# Editing a nanobody against a DUF4864 protein

The target was a DUF4864 domain-containing protein from Rhodobacterales, and the sequence used may be just one domain of it.

Target sequence: MLSLTAVLSGSATLSAVMAMAQEDRGAAIRSVIDRQLEAFRAGDLPRAYGFVSRRIRGQLHSPQLFAQLMLTGFPMVWDPKRVTFLPLRQDGGATRQRVLIRDAGGQTHVLEYDMADAGGTWQIDGVRTLPAVGLGLHRAARAE

Starting nanobody: EVQLVESGGGLVQAGGSLRLSCVASGITISDDAMAWYRQPPGNERDWVATIDGRVKVYADSVKGRFTVSRDNAKNTLYLQMNSLEPEDTATYYCWDEDRDIWGQGTLVTVSS

Folding the sequences together gives this model.
Amino acid sequence: MLSLTAVLSGSATLSAVMAMAQEDRGAAIRSVIDRQLEAFRAGDLPRAYGFVSRRIRGQLHSPQLFAQLMLTGFPMVWDPKRVTFLPLRQDGGATRQRVLIRDAGGQTHVLEYDMADAGGTWQIDGVRTLPAVGLGLHRAARAE
Amino acid sequence: EVQLVESGGGLVQAGGSLRLSCVASGITISDDAMAWYRQPPGNERDWVATIDGRVKVYADSVKGRFTVSRDNAKNTLYLQMNSLEPEDTATYYCWDEDRDIWGQGTLVTVSS
Repeated sequence: MLSLTAVLSGSATLSAVMAMAQEDRGAAIRSVIDRQLEAFRAGDLPRAYGFVSRRIRGQLHSPQLFAQLMLTGFPMVWDPKRVTFLPLRQDGGATRQRVLIRDAGGQTHVLEYDMADAGGTWQIDGVRTLPAVGLGLHRAARAE
Repeated sequence: EVQLVESGGGLVQAGGSLRLSCVASGITISDDAMAWYRQPPGNERDWVATIDGRVKVYADSVKGRFTVSRDNAKNTLYLQMNSLEPEDTATYYCWDEDRDIWGQGTLVTVSS
């Protein structure tokens, strides 16, 4: 909880606008991830798939394949007991959101979401566990 | 009364170490996601580290130098800060994210 008070006449208004824009972006990204998690919990696979970027949907072509990959690689998203958002990150032009998810068994997982801005709408452009297993949406298995 | 109280800040030479403590009263923090933030002079608060269960995550700027931990018997969150740099100068705050409760902060000054 920090306040930056600009003493110069016009600076306070510009600072407030920038802070609101940054918070709006963060809130929009959190909302997308929250709504996808809600869709998984409800078993609403078309809705969960609808939050995924055009790029990923072009690779998968199927909500059913998407759901199977998420079940196999990311079982914790289907019944999260706690969701904690870490600060939004910018990594060389990529927008990334780290999320802690506590699963039904009480184990906490670190997920990192790649987020893409598609014309004012945020979409999920990838997800991985941290420390990264190097699989994007695919869980580390025999294919490692 | 519910409080988080940070301590252990002070003046330290670059390359030195400090351990910060955050003692909770009025709540039990053992099952909570807990974080350290810092506010450099004239800047916004920056995330430093989060602990949730056995999972610990760090900002890139402190990874490998700082360690977050907690002692549930003492209801206390710690931040061990090693290899301190002048850029680490800030007021350090603990935060119980689940309850949205902040401590009042402890100042760390790292001199070159």

Residues are numbered sequentially along each chain, without an antibody numbering scheme. All structures and outcomes here were computed, and none was tested by experiment.

The site consisted mostly of strands, carrying the target's R82, T84, R89, R98, L100, R102, T108 and V110. Loops contributed L86, P87, A132 and V133, and a helix contributed L135.

In the starting model, the binder's D52 formed salt bridges with the target's R82 and R102, D98 paired with R82, and D60 with R89. The backbone of binder D31 hydrogen-bonded to R82. Binder W47, T50 and V57 gathered around target L86, with W47 also reaching P87 and V57 reaching V110. Binder D52 and V55 lay against T108, and E97 against T84.

Each candidate was made from, and compared with, the best design up to that point, called the template. Edits always refer to the binder.

## E97->I

E97->I, in CDR3, was predicted to stabilize the complex, and this candidate became the template. Both side chains rested against target T84. The glutamate had no salt bridge there, so isoleucine may have offered a better surface for the threonine's methyl group without the cost of partly burying a charge.

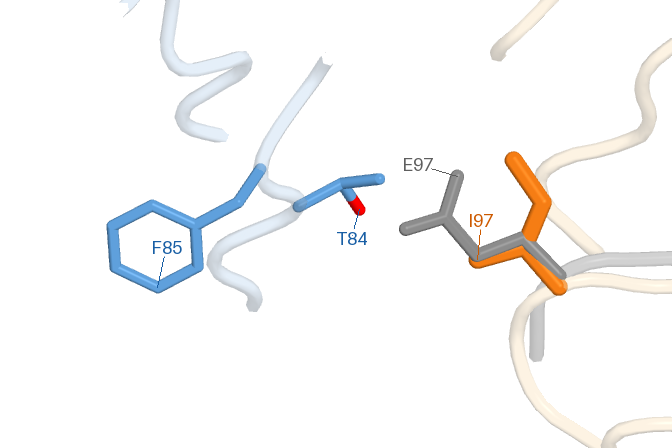
E97->I beside target T84 and F85, with the old side chain gray, the new one orange and target residues blue. Each close-up shows one of several predicted models, with close polar atoms joined by dashes; the discussion ignores those that don't recur across predictions.

## D52->S

The calculation strongly disfavored D52->S, in CDR2, and the template stayed. In this template the aspartate paired with target R102 and leaned on T108. Serine only grazed L100 and T108, and the binder shifted position, suggesting that the salt bridge had helped hold it in place.

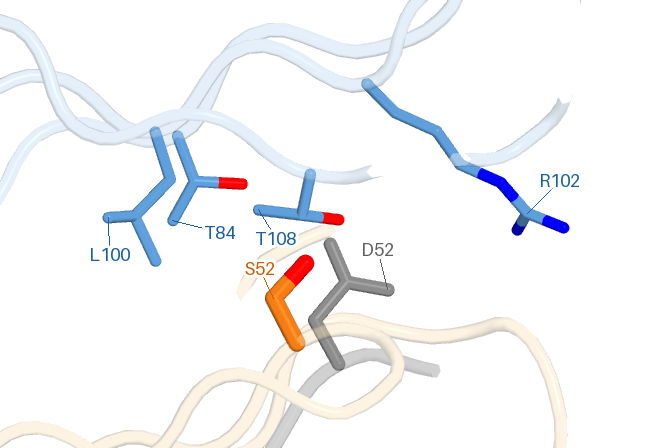
D52->S with target T84, L100, R102 and T108.

## M34->L/R54->N

M34->L/R54->N was favored by the calculation, and both edits were carried forward. Neither position 34 in CDR1 nor position 54 in CDR2 touched the target consistently, before or after, so their contacts do not explain the gain. Removing a positive charge from a binder facing several arginines might have helped, but the edits were never separated.

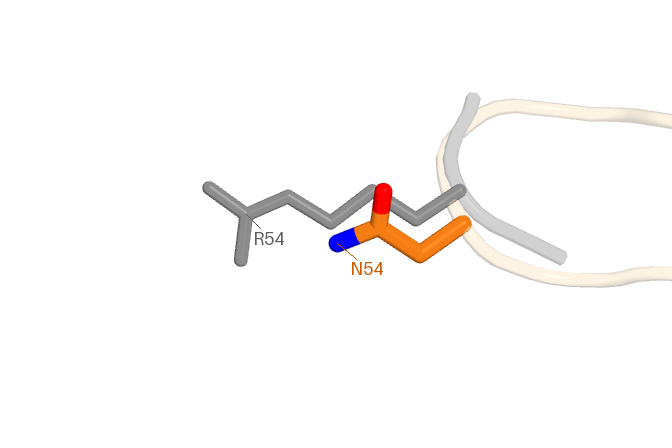
R54->N, with no target residue close enough to draw.

## D52->S on the updated template

Made on the new template, D52->S was predicted to destabilize the complex greatly and was dropped. The aspartate here bridged both target R82 and R102. Serine kept the contact with T108 and hydrogen-bonded to it and to R102, but neutral hydrogen bonds apparently could not replace the attraction between opposite charges.

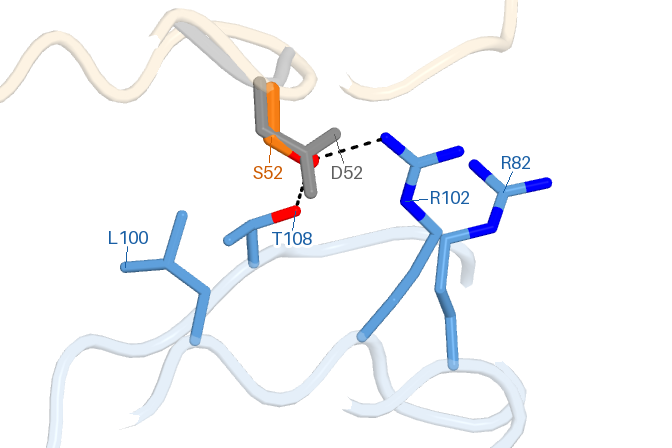
D52->S with target R82, L100, R102 and T108.

## V55->S

V55->S, in CDR2, was heavily disfavored and was not kept. Valine had sat against target T108, whereas the serine candidate could not be placed reliably on the target, leaving no new contacts to read. Serine is smaller and more polar, so it may have lacked the nonpolar surface this contact needed.

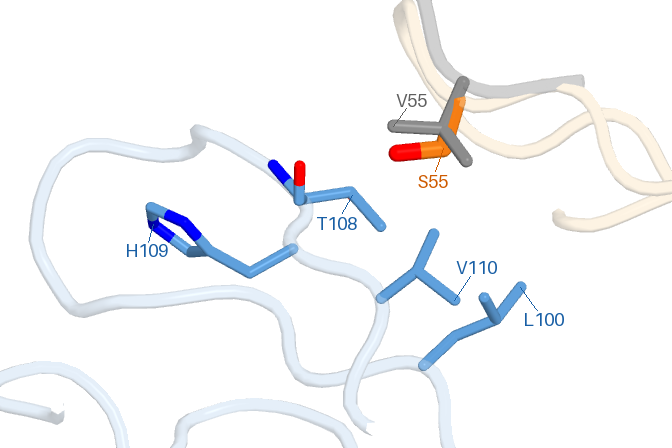
V55->S overlaid on the template's pose, with target L100, T108, H109 and V110.

## D31->T

The CDR1 edit D31->T was predicted to destabilize the complex, so the aspartate stayed. In the template it made a backbone hydrogen bond to target R82 and a salt bridge with R102. Threonine hydrogen-bonded to both arginines through its backbone but could not form the salt bridge, which points to the lost charge as the cost.

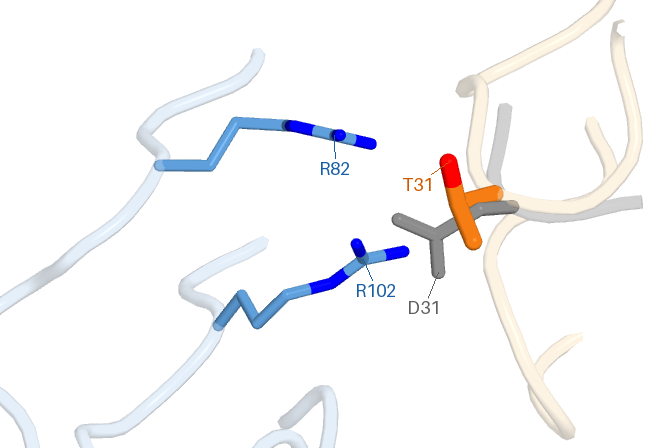
D31->T with target R82 and R102.

## D52->Y

D52->Y was sharply disfavored by the calculation and was discarded. The aspartate had paired with target R82 and R102 while touching T108; with tyrosine, the binding arrangement became uncertain. An aromatic ring can stack against arginine, but here it removed the charge and may also have been too large.

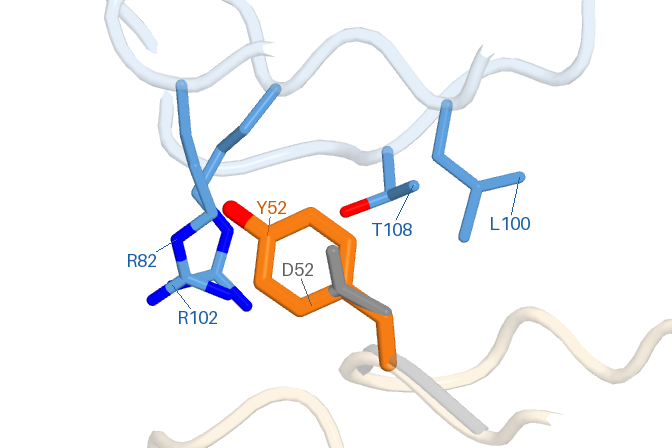
D52->Y overlaid on the template's pose, with target R82, L100, R102 and T108.

## V57->Y

A large destabilization was predicted for V57->Y, in CDR2, and the template was unchanged. Valine had made a nonpolar contact with target L86. The tyrosine candidate yielded no dependable model of the complex, perhaps because its ring did not fit the space valine had occupied.

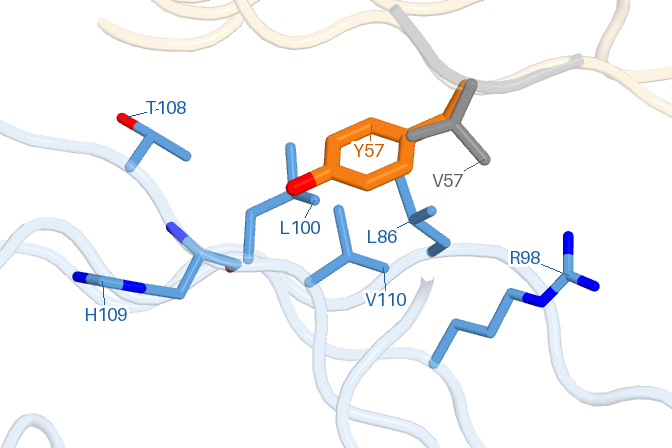
V57->Y overlaid on the template's pose, with target L86, R98, L100, T108, H109 and V110.

## D52->N/D98->A

The calculation strongly disfavored D52->N/D98->A, and neither edit was kept. Binder D52 had paired with target R82 and R102, and D98, in CDR3, with R82. Without these acids, the binder had no well-defined position. Asparagine preserves roughly the shape of aspartate, so lost charge was a plausible cause, though the damage cannot be divided between the edits.

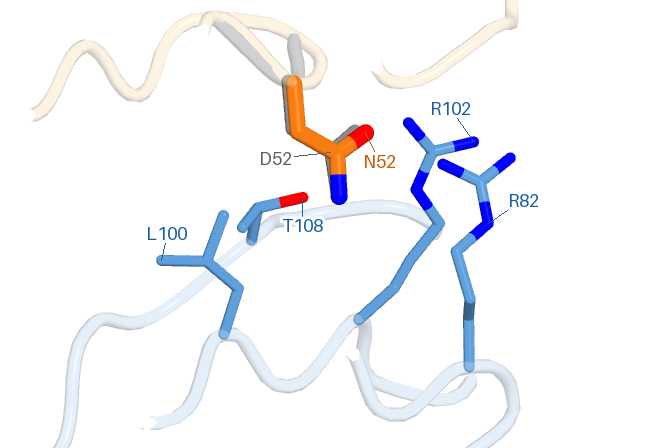
D52->N overlaid on the template's pose, with target R82, L100, R102 and T108.

## D52->F

D52->F was predicted to leave the complex much less stable and was set aside. Phenylalanine can neither form the aspartate's salt bridges with target R82 and R102 nor hydrogen-bond through its side chain, and no trustworthy placement emerged. Small, polar and aromatic replacements at position 52 had all removed the negative charge, the simplest shared explanation for their results.

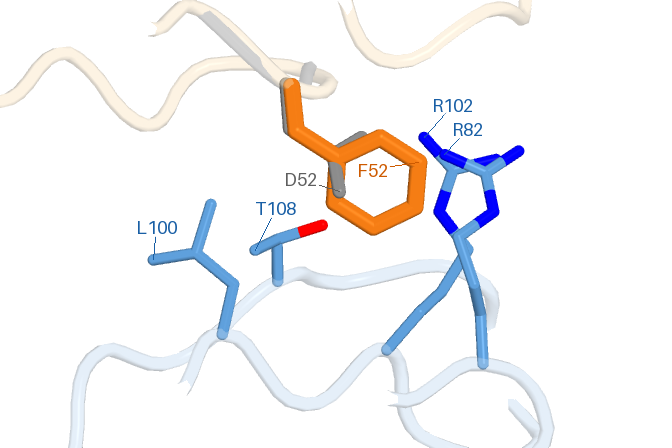
D52->F overlaid on the template's pose, with target R82, L100, R102 and T108.

## V57->L

V57->L was strongly disfavored, so valine remained. Leucine lay against target V110 instead of L86. Elsewhere, binder W47 lost its contact with L86 and D60 lost its salt bridge with R89, while D98 gained a hydrogen bond to T84. Together with the tyrosine result, this suggests that even a little extra length at position 57 disturbed the fit of the neighboring framework.

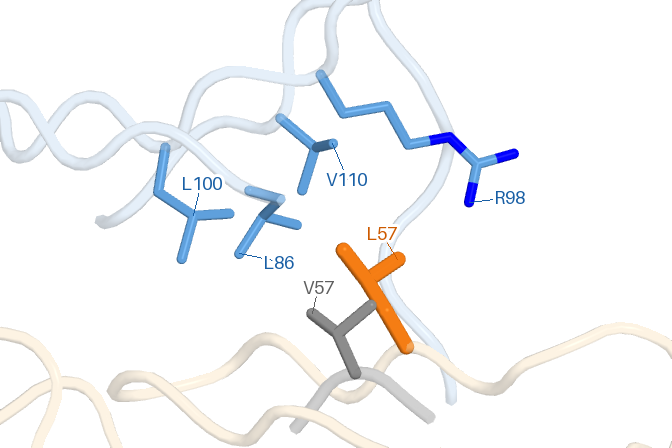
V57->L with target L86, R98, L100 and V110.

## V55->Y

V55->Y was predicted to destabilize the complex substantially and was not adopted. Valine's contact with target T108 gave way to a model too uncertain to interpret. With both serine and tyrosine disfavored, this position seemed to need a compact nonpolar side chain.

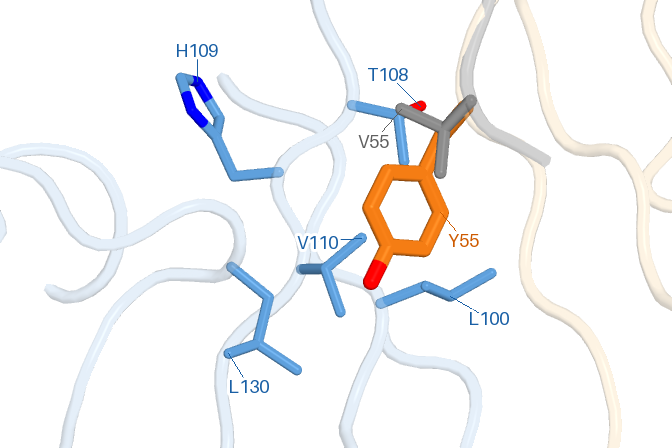
V55->Y overlaid on the template's pose, with target L100, T108, H109, V110 and L130.

## D98->K

The charge reversal D98->K was disfavored by the calculation, and the template stood. Aspartate had lain against target R82 and formed a salt bridge with it, whereas lysine made no lasting contact. Binder K63 also came near the like-charged target R98. Losing the R82 pairing was the likelier cost, since an arginine would be expected to repel lysine.

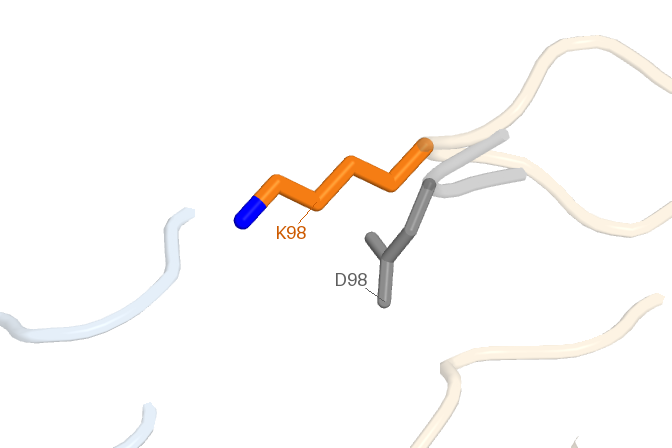
D98->K, with the template's binder overlaid on the new pose and no target residue close enough to draw.

## I97->Y

I97->Y left the predicted stability about the same, so isoleucine was retained. Tyrosine rested against target T84 just as isoleucine had. The position apparently had room for a ring but gained nothing from it, consistent with either side chain supplying enough uncharged surface.

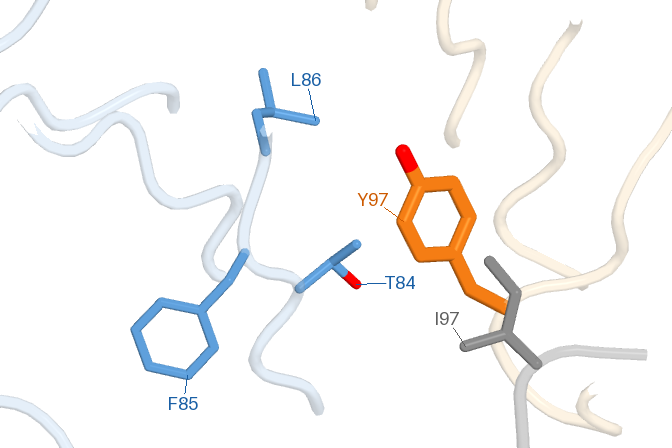
I97->Y with target T84, F85 and L86.

## T50->I

The calculation heavily disfavored T50->I, at the start of CDR2, and it was dropped. Threonine had touched target L86, but the isoleucine candidate could not be positioned with confidence. A more hydrophobic residue might seem a natural partner for leucine; here the added bulk or the missing hydroxyl may have outweighed that benefit.

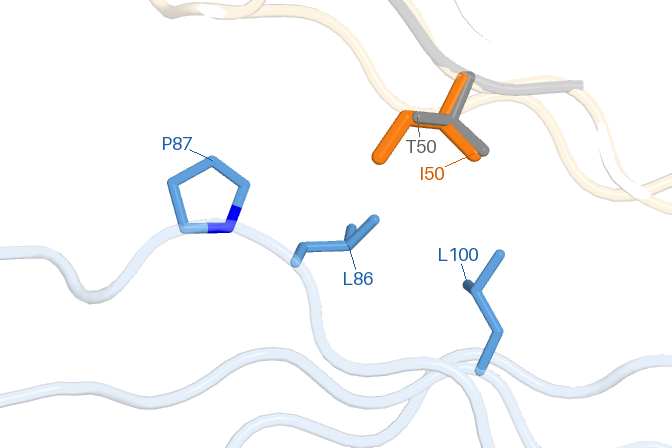
T50->I overlaid on the template's pose, with target L86, P87 and L100.

## R99->N

R99->N, in CDR3, was neither clearly favored nor disfavored, and the template was kept. Neither side chain engaged the target consistently, although binder K63 moved close to target R98 in this model too. Removing a positive charge from the binder was therefore no guarantee of a predicted gain.

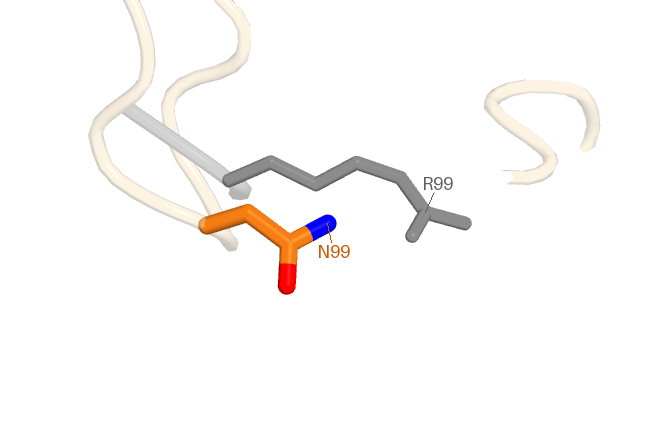
R99->N, with no target residue close enough to draw.

## A33->V

A33->V, in CDR1, was predicted to stabilize the complex and gave the new template. Alanine had only brushed target R82 and T84, while valine settled against R82. Binder D52 lost its salt bridge with R82 but kept the one with R102. Arginine has a nonpolar stem, and filling the space beside it may have more than repaid that loss.

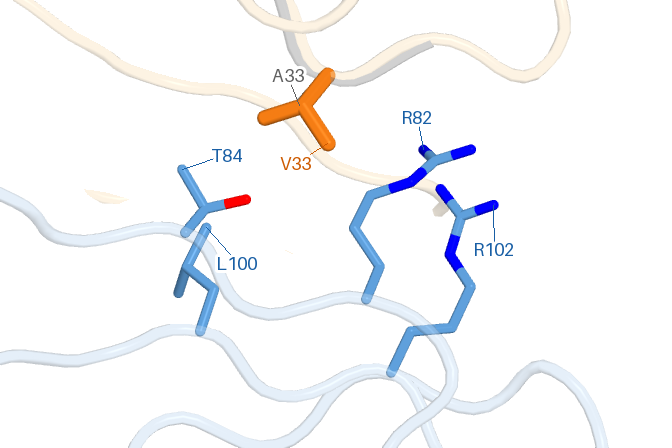
A33->V, with the template's binder overlaid on the new pose, beside target R82, T84, L100 and R102.

## V33->I/D98->Y

V33->I/D98->Y was strongly disfavored by the calculation, and neither edit was carried forward. Both template residues had lain against target R82, with D98 also forming a salt bridge, and the candidate had no reliable binding geometry. Crowding around R82, loss of the acid, or both could have been responsible; isoleucine was never tried alone at position 33.

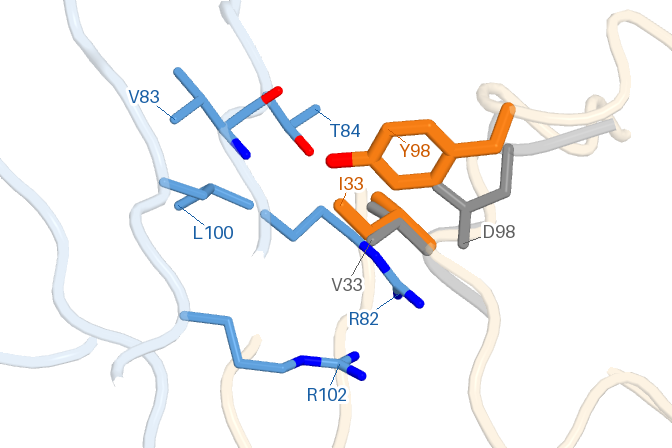
V33->I/D98->Y overlaid on the template's pose, with target R82, V83, T84, L100 and R102.

## The final design

The best design overall carried A33->V/M34->L/R54->N/E97->I. It was predicted to form a far more stable complex than the starting nanobody, and its interface was modelled with confidence.

Final nanobody: EVQLVESGGGLVQAGGSLRLSCVASGITISDDVLAWYRQPPGNERDWVATIDGNVKVYADSVKGRFTVSRDNAKNTLYLQMNSLEPEDTATYYCWDIDRDIWGQGTLVTVSS

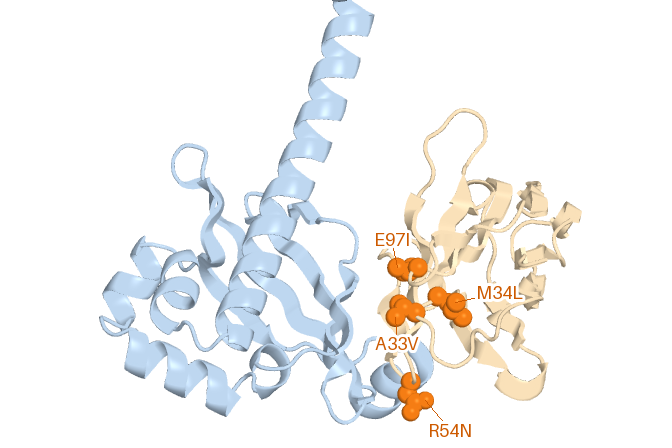
The whole final complex, with the target pale blue, the binder pale orange and side chains that differ from the start shown as orange spheres.

## What this target wants from a binder

The predictions favored acids facing the target's arginines. In the final model, binder D31 paired with R82 and R102, D52 with R102, and D98 with R82. Every candidate that replaced one of these was disfavored, most heavily when D52 was among the changes. Framework D60 paired with R89, while K63 sat near the like-charged R98, but neither was edited.

Around target L86 and T108, the calculation preferred the compact side chains already present: binder T50 and V57 against L86, and V55 against T108. The unedited W47 covered L86 and P87. Uncharged surface was favored over glutamate at binder position 97, where isoleucine and tyrosine served about equally against T84, and valine was favored over alanine at position 33 beside R82.

On these predictions, a designer should avoid neutralizing or reversing the interface aspartates, enlarging positions 50, 55 or 57, and trading V55 for a small polar residue.